# Nanobody edits against a Chitinimonas YacL family protein

The target is a YacL family protein from Chitinimonas, possibly a single domain of it.

Target sequence: MTRPSYQFELDETGQPHASLAGEIDQVADFLNTDVRRSSERCEEILSAIADIQQGTTPAWSCTGNLYELCLSTQGAAIANVYDETLAPAELTLAELATLVRDWHSLLAS

Starting nanobody, numbered sequentially along the chain: QVQLQESGGGLVQAGGSLRLSCAASGSGFYPPRMGWYRQAPGKEREFVATIGNDGNPLYADSVKGRFTISRDNAKNTVYLQMNSLKPEDTAVYYCAVRVLPLTGPLELEPYWGQGTQVTVSS

All structures and binding outcomes here were predicted computationally, and none was measured experimentally.

## P32->V

The first mutant carried P32->V in CDR1, where the proline had no stable contact with the target. Predicted binding was much stronger than for the starting design, and this mutant became the reference for comparison.

V32 packed against target E68 and C70. Binder Y30 gained packing on target W60 and a hydrogen bond to the S61 backbone, and binder D54 met target C62, while binder R33 and Y37 lost some packing. Valine probably added a nonpolar contact and let CDR1 settle against the target's strands.

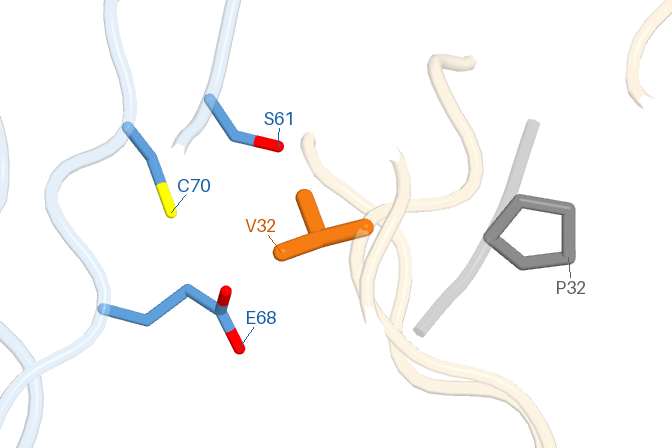
P32->V near target S61, E68 and C70, with the old side chain gray, the new one orange and target residues blue. Dashes in these pictures mark polar contacts in a single prediction; only those that persist from model to model count as bonds in the text.

## Y30->R/L106->R

Y30 in CDR1 lay against target A59, W60 and S61 and hydrogen-bonded to the S61 backbone, while L106 in CDR3 covered target Q74, G75, A76 and E90. Replacing both with arginine was strongly disfavored by the calculation, so the reference was kept.

No reliable binding mode emerged. Charged side chains may suit these packing sites poorly, although neither edit could be blamed individually.

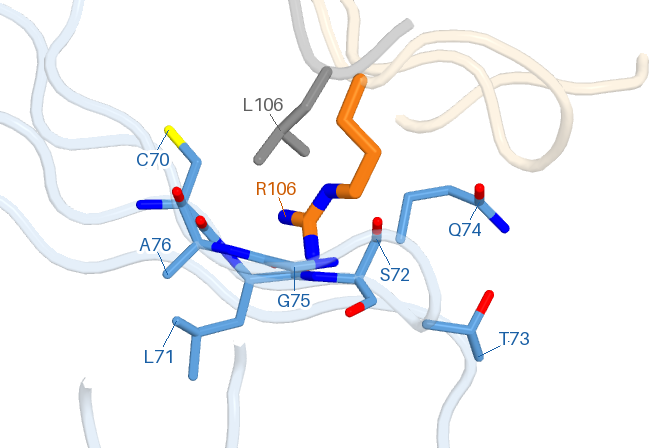
L106->R overlaid on the reference pose, beside target residues C70 through A76.

## L58->I/P110->E

L58 in CDR2 touched target V81, and P110 in CDR3 had no persistent partner. The predicted effect of the pair was positive, and both edits entered the reference.

I58 packed on target Y82 as well as V81, suggesting that its branched shape suited this hydrophobic loop patch. E110 sat near the like-charged target E84, which lost its hydrogen bond to binder Y37. That offered no obvious benefit, but the two contributions were not separated.

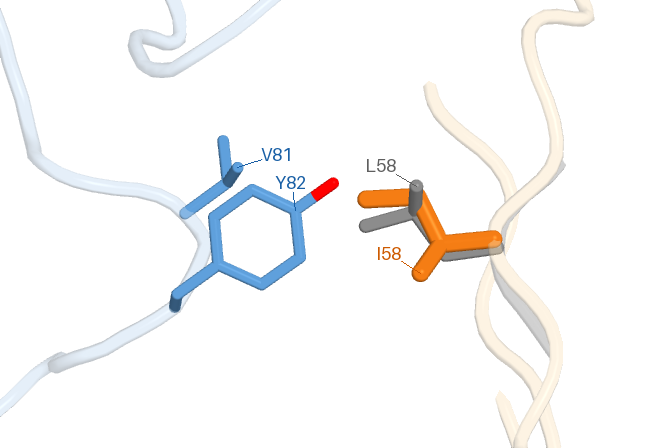
L58->I beside target V81 and Y82.

## Y30->D/L102->R

This mutant replaced Y30, which rested on target A59 to S61, and CDR3 residue L102, which packed on target P58. Predicted binding was far weaker, and neither edit was retained.

The complex could not be modelled with confidence. Both edits put charges where uncharged side chains had packed, and aspartate offers little of the surface of a tyrosine ring.

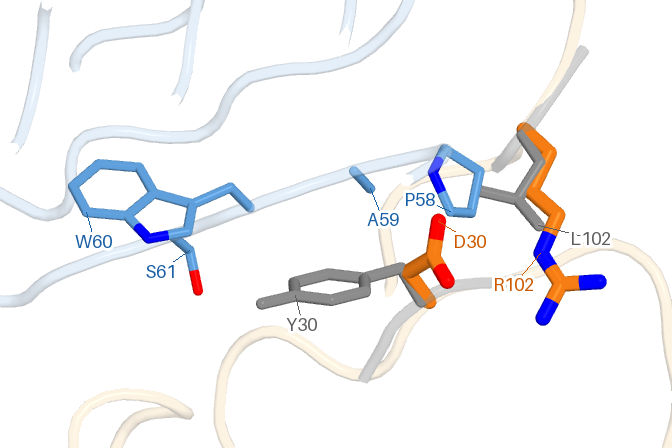
Y30->D/L102->R overlaid on the reference pose, near target P58, A59, W60 and S61.

## D54->P/L108->Y

D54 in CDR2 packed on target C62 and hydrogen-bonded to both the backbone and side chain of T63, despite lying near the acidic E68. L108 in CDR3 touched target C70. The edits were predicted to diminish binding sharply and were discarded.

P54 only grazed C62, and binder R33 lost its hydrogen bond to T63. Y108 kept the C70 contact and bonded to E68, and binder N53 formed a backbone hydrogen bond with T63. These gains apparently did not offset the disrupted network around T63, though tyrosine's bulk may also have mattered.

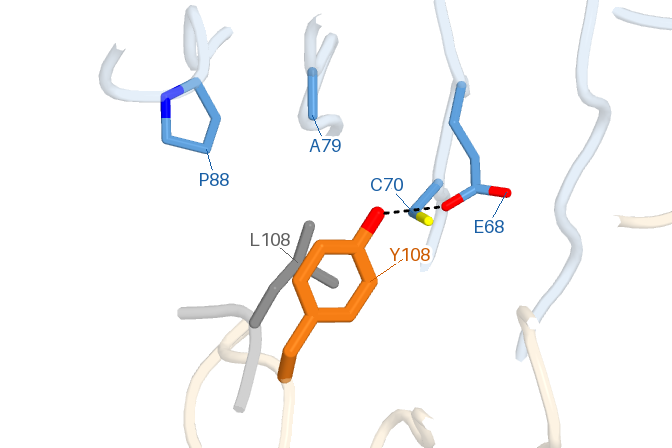
L108->Y among target E68, C70, A79 and P88.

## Y30->G/D54->L

The next mutant altered Y30, the binder's contact with target A59 to S61, together with D54, its contact with C62 and T63. The predicted effect was strongly negative, leaving the reference unchanged.

The binder had no dependable placement. Glycine removes the aromatic ring and leucine has no side-chain hydrogen bonding, so neighboring holds on one strand were probably weakened together.

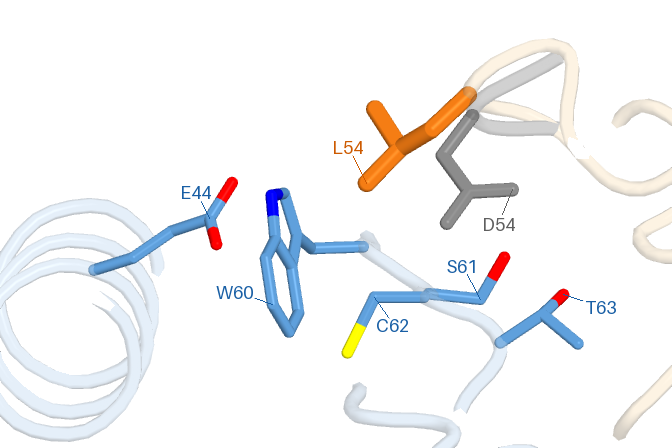
D54->L overlaid on the reference pose, near target E44, W60, S61, C62 and T63.

## Y30->Q/L108->G

Here Y30, packed around target W60, was exchanged along with L108, which leaned on target C70. The calculation heavily disfavored the combination, and it was dropped.

Again the model gave no trustworthy complex. Glutamine lacks a flat aromatic face, while glycine removes packing and may loosen CDR3. Either could have contributed.

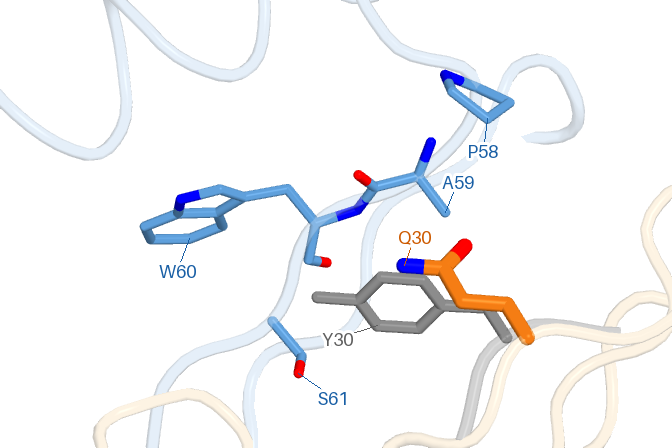
Y30->Q overlaid on the reference pose, beside target P58 through S61.

## G52->A

G52 in CDR2 made only marginal contact with target T63 and E68. With alanine there, predicted binding was weaker, so glycine stayed.

A52 was just as marginal, but binder R33 and D54 each lost a hydrogen bond to T63, and D54 no longer packed on target C62. The added methyl group may have crowded its neighbors or shifted the backbone that positioned them.

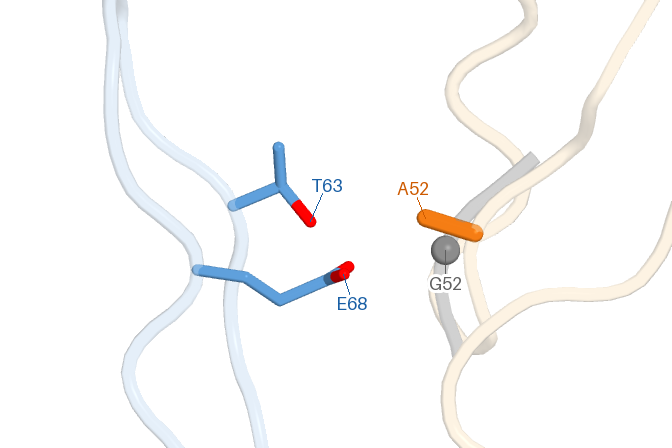
G52->A near target T63 and E68.

## L106->N

In the reference, L106 packed on target strand residues G75, A76, A77 and E90. Asparagine was predicted to diminish binding greatly and was not adopted.

N106 touched target Q74 and G75 and hydrogen-bonded to the A76 backbone, but no longer packed on A76, A77 or E90. This single edit suggested that the small glycine and alanine residues form a surface better served by nonpolar coverage than by a hydrogen bond.

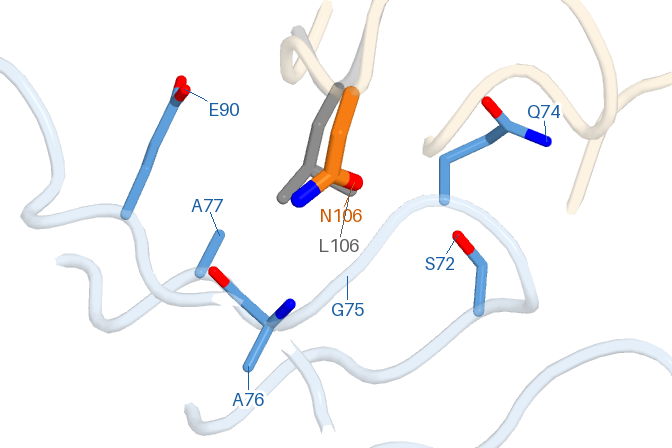
L106->N among target S72, Q74, G75, A76, A77 and E90.

## R98->V/L106->Y

R98 in CDR3 now packed against target E84 and formed a salt bridge with it, while L106 covered target G75 to A77 and E90. Predicted binding was much weaker for this mutant, which was set aside.

No convincing pose was obtained. Valine cannot form the salt bridge, and tyrosine may be too large or too polar for the leucine site, but their effects could not be distinguished.

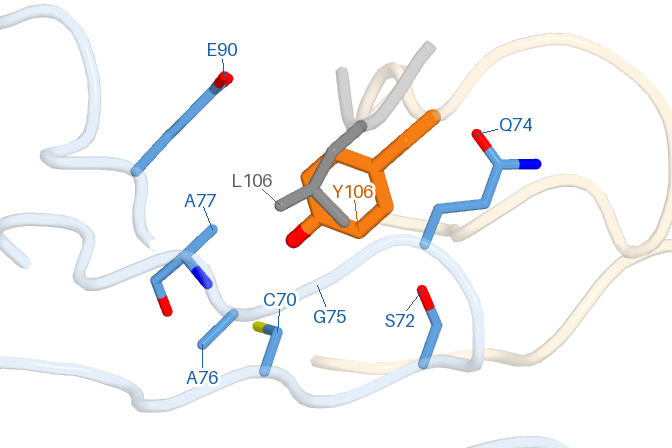
L106->Y with target C70, S72, Q74 to A77 and E90.

## L100->I/L102->F

Both edits were in CDR3, where L100 contacted target C70 and S72 and L102 contacted target P58. Their predicted effect was negative, and both leucines remained.

I100 kept C70 but traded S72 for A59, and F102 stayed on P58. Binder D54 lost a hydrogen bond to target T63, and binder L106 left target E90. Since both replacements were hydrophobic, altered shape was the likelier cause.

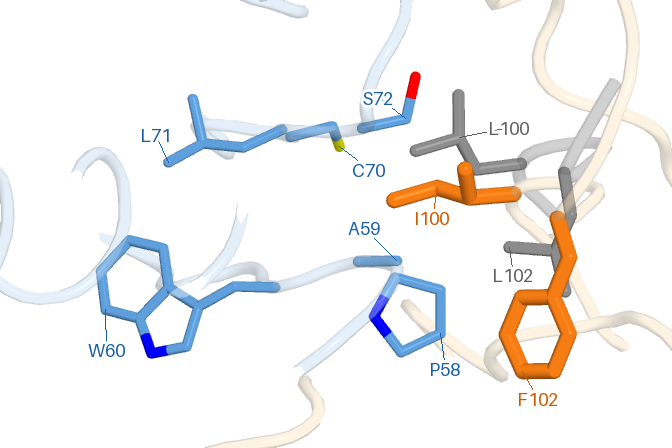
L100->I/L102->F near target P58 to W60 and C70 to S72.

## R33->Q

R33 in CDR1 formed a salt bridge with target E68 and a hydrogen bond with target T63. Glutamine was strongly disfavored by the calculation, and arginine was retained.

The mutant could not be placed reliably on the target. Glutamine can hydrogen-bond but is shorter and neutral, so arginine's charge and reach probably anchored this region. Its charge may also have eased the proximity of binder D54 to target E68.

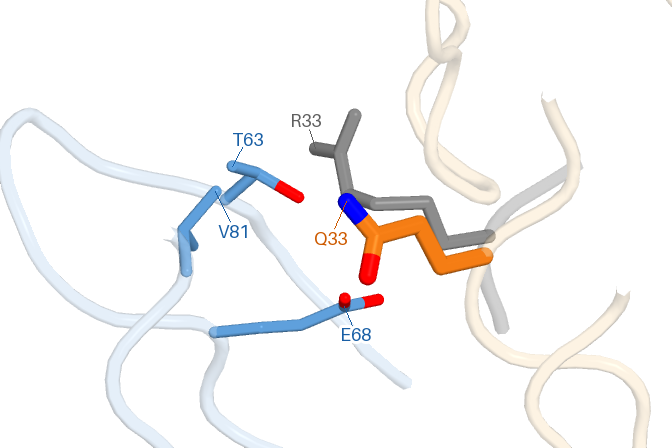
R33->Q near target T63, E68 and V81.

## N53->H/P101->L

N53 in CDR2 only brushed target S61, and P101 in CDR3 had no lasting target contact. Together the edits were predicted to boost binding, and the mutant became the new reference.

Neither new side chain gained a contact. Instead, binder L100, L106 and L108 gained packing on target L71, Q74 and P88, respectively, while binder Y30 lost its packing on S61. Removing the proline may have let CDR3 seat better, but a contribution from histidine could not be excluded.

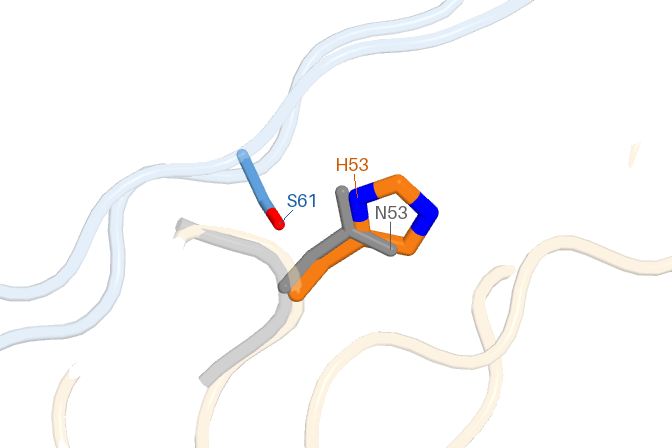
N53->H beside target S61.

## V32->T/L108->P

Binder V32 packed on target E68 and C70, and binder L108 on target C70 and P88. Predicted binding became far weaker, so neither edit was carried forward.

T32 packed on S61 and C70 and hydrogen-bonded to E68, whereas P108 scarcely reached C70. Binder L102 and E107 picked up target P58 and P88, but binder D54 lost a hydrogen bond to target T63, and binder N56 lost its packing there. Reduced nonpolar packing around C70 or a proline-constrained CDR3 could explain the result.

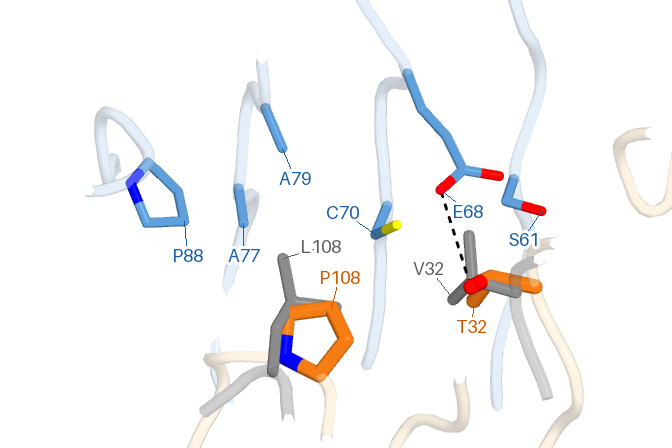
V32->T/L108->P among target S61, E68, C70, A77, A79 and P88.

## Y30->S

Y30 packed on target A59 and W60 and still hydrogen-bonded to the S61 backbone. The predicted effect of serine was negative, and the reference stood.

S30 made only faint contact with A59, losing the W60 packing and the hydrogen bond. This isolated edit supported a role for the large aromatic side chain, consistent with the earlier paired replacements of Y30.

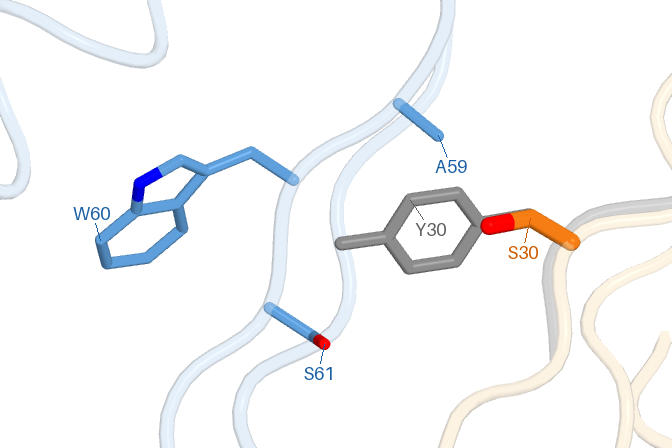
Y30->S beside target A59, W60 and S61.

## L101->Y

L101 in CDR3 had no consistent partner on the target. Tyrosine left predicted binding essentially unchanged, and leucine was kept.

Y101 also lacked a stable contact, which probably explained the tolerance. Nearby, binder L102 gained target P58, binder L100 lost target L71, and binder E110 was no longer close to the charge of target E84.

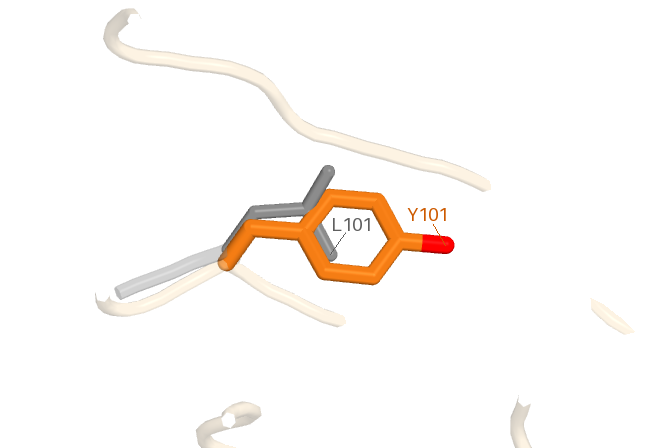
L101->Y, with no target residue near enough to be drawn.

## L100->T/P105->R

Within CDR3, L100 lay across target C70, L71 and S72, while P105 only skimmed target Q74. The calculation disfavored this mutant, and it was not pursued.

T100 barely reached C70 and S72, and R105 remained marginal at Q74. New packing of binder V32 on target S61 and binder L102 on target P58 did not compensate. The shorter, more polar threonine probably covered the strand less well, though the loss of P105 may also have changed the loop.

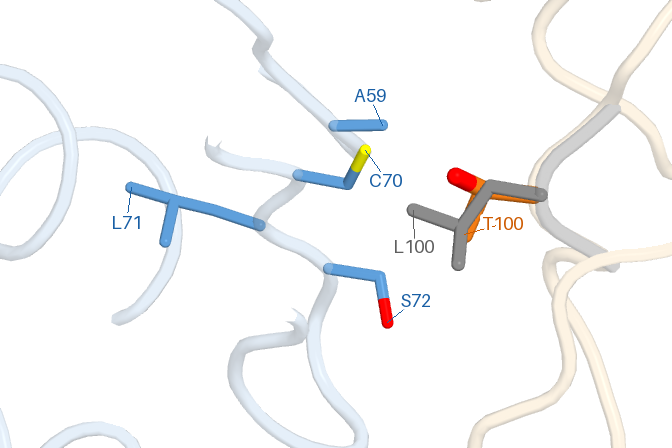
L100->T near target A59, C70, L71 and S72.

## N56->D

N56 in CDR2 packed against target T63. The predicted effect of aspartate was about neutral, so the reference did not change.

D56 retained the T63 contact, suggesting that size mattered more than charge here. Binder L100 lost its packing on target L71 without evident cost.

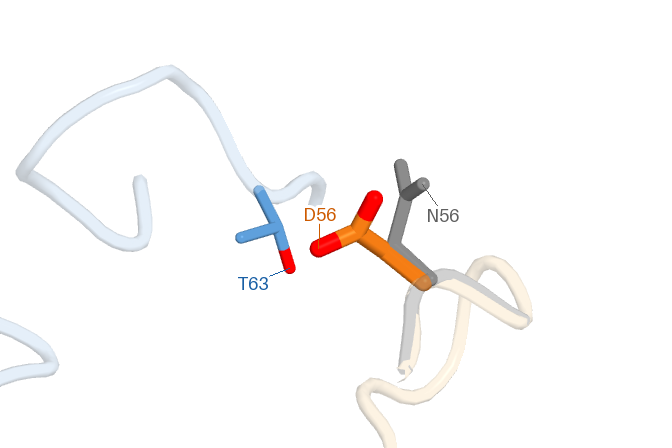
N56->D beside target T63.

## Final design

The best design combined P32->V/N53->H/L58->I/P101->L/P110->E. Its interface was modelled with confidence, and its predicted binding was much stronger than that of the starting nanobody.

Final sequence: QVQLQESGGGLVQAGGSLRLSCAASGSGFYPVRMGWYRQAPGKEREFVATIGHDGNPIYADSVKGRFTISRDNAKNTVYLQMNSLKPEDTAVYYCAVRVLLLTGPLELEEYWGQGTQVTVSS

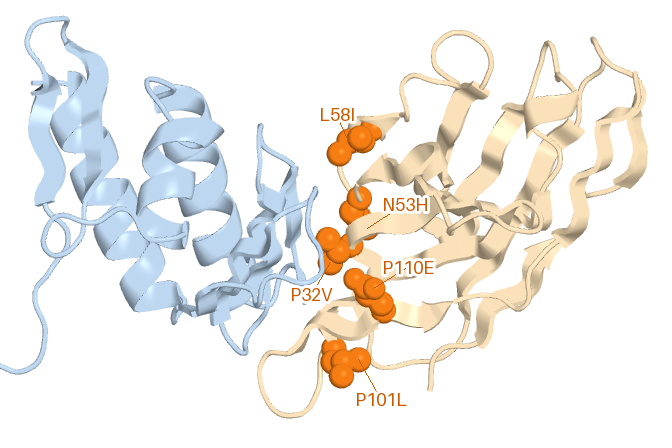
The final complex, with the target pale blue, the binder pale orange and side chains that differ from the start as orange spheres.

## What the predictions favor on this target

The predictions favored hydrophobic packing across the target's strands beside a polar anchor. Single edits gave the clearest evidence: binder position 32 preferred valine to proline against target E68 and C70, position 30 preferred an aromatic ring over target A59 and W60, and position 106 preferred leucine on target Q74 to A77 and E90. The anchor was binder R33, pairing with target E68 and T63, with glycine favored at nearby position 52.

Paired edits gave less direct support for binder D54 hydrogen-bonding to target T63, L100 and L108 packing around target C70, and I58 covering target V81 and Y82. Binder positions 56 and 101 each tolerated the further replacement tested.

The calculations argued against neutralizing R33, enlarging G52, and putting small, polar or charged side chains at the main packing sites. Every mutant that traded such packing for a new hydrogen bond was predicted to bind more weakly.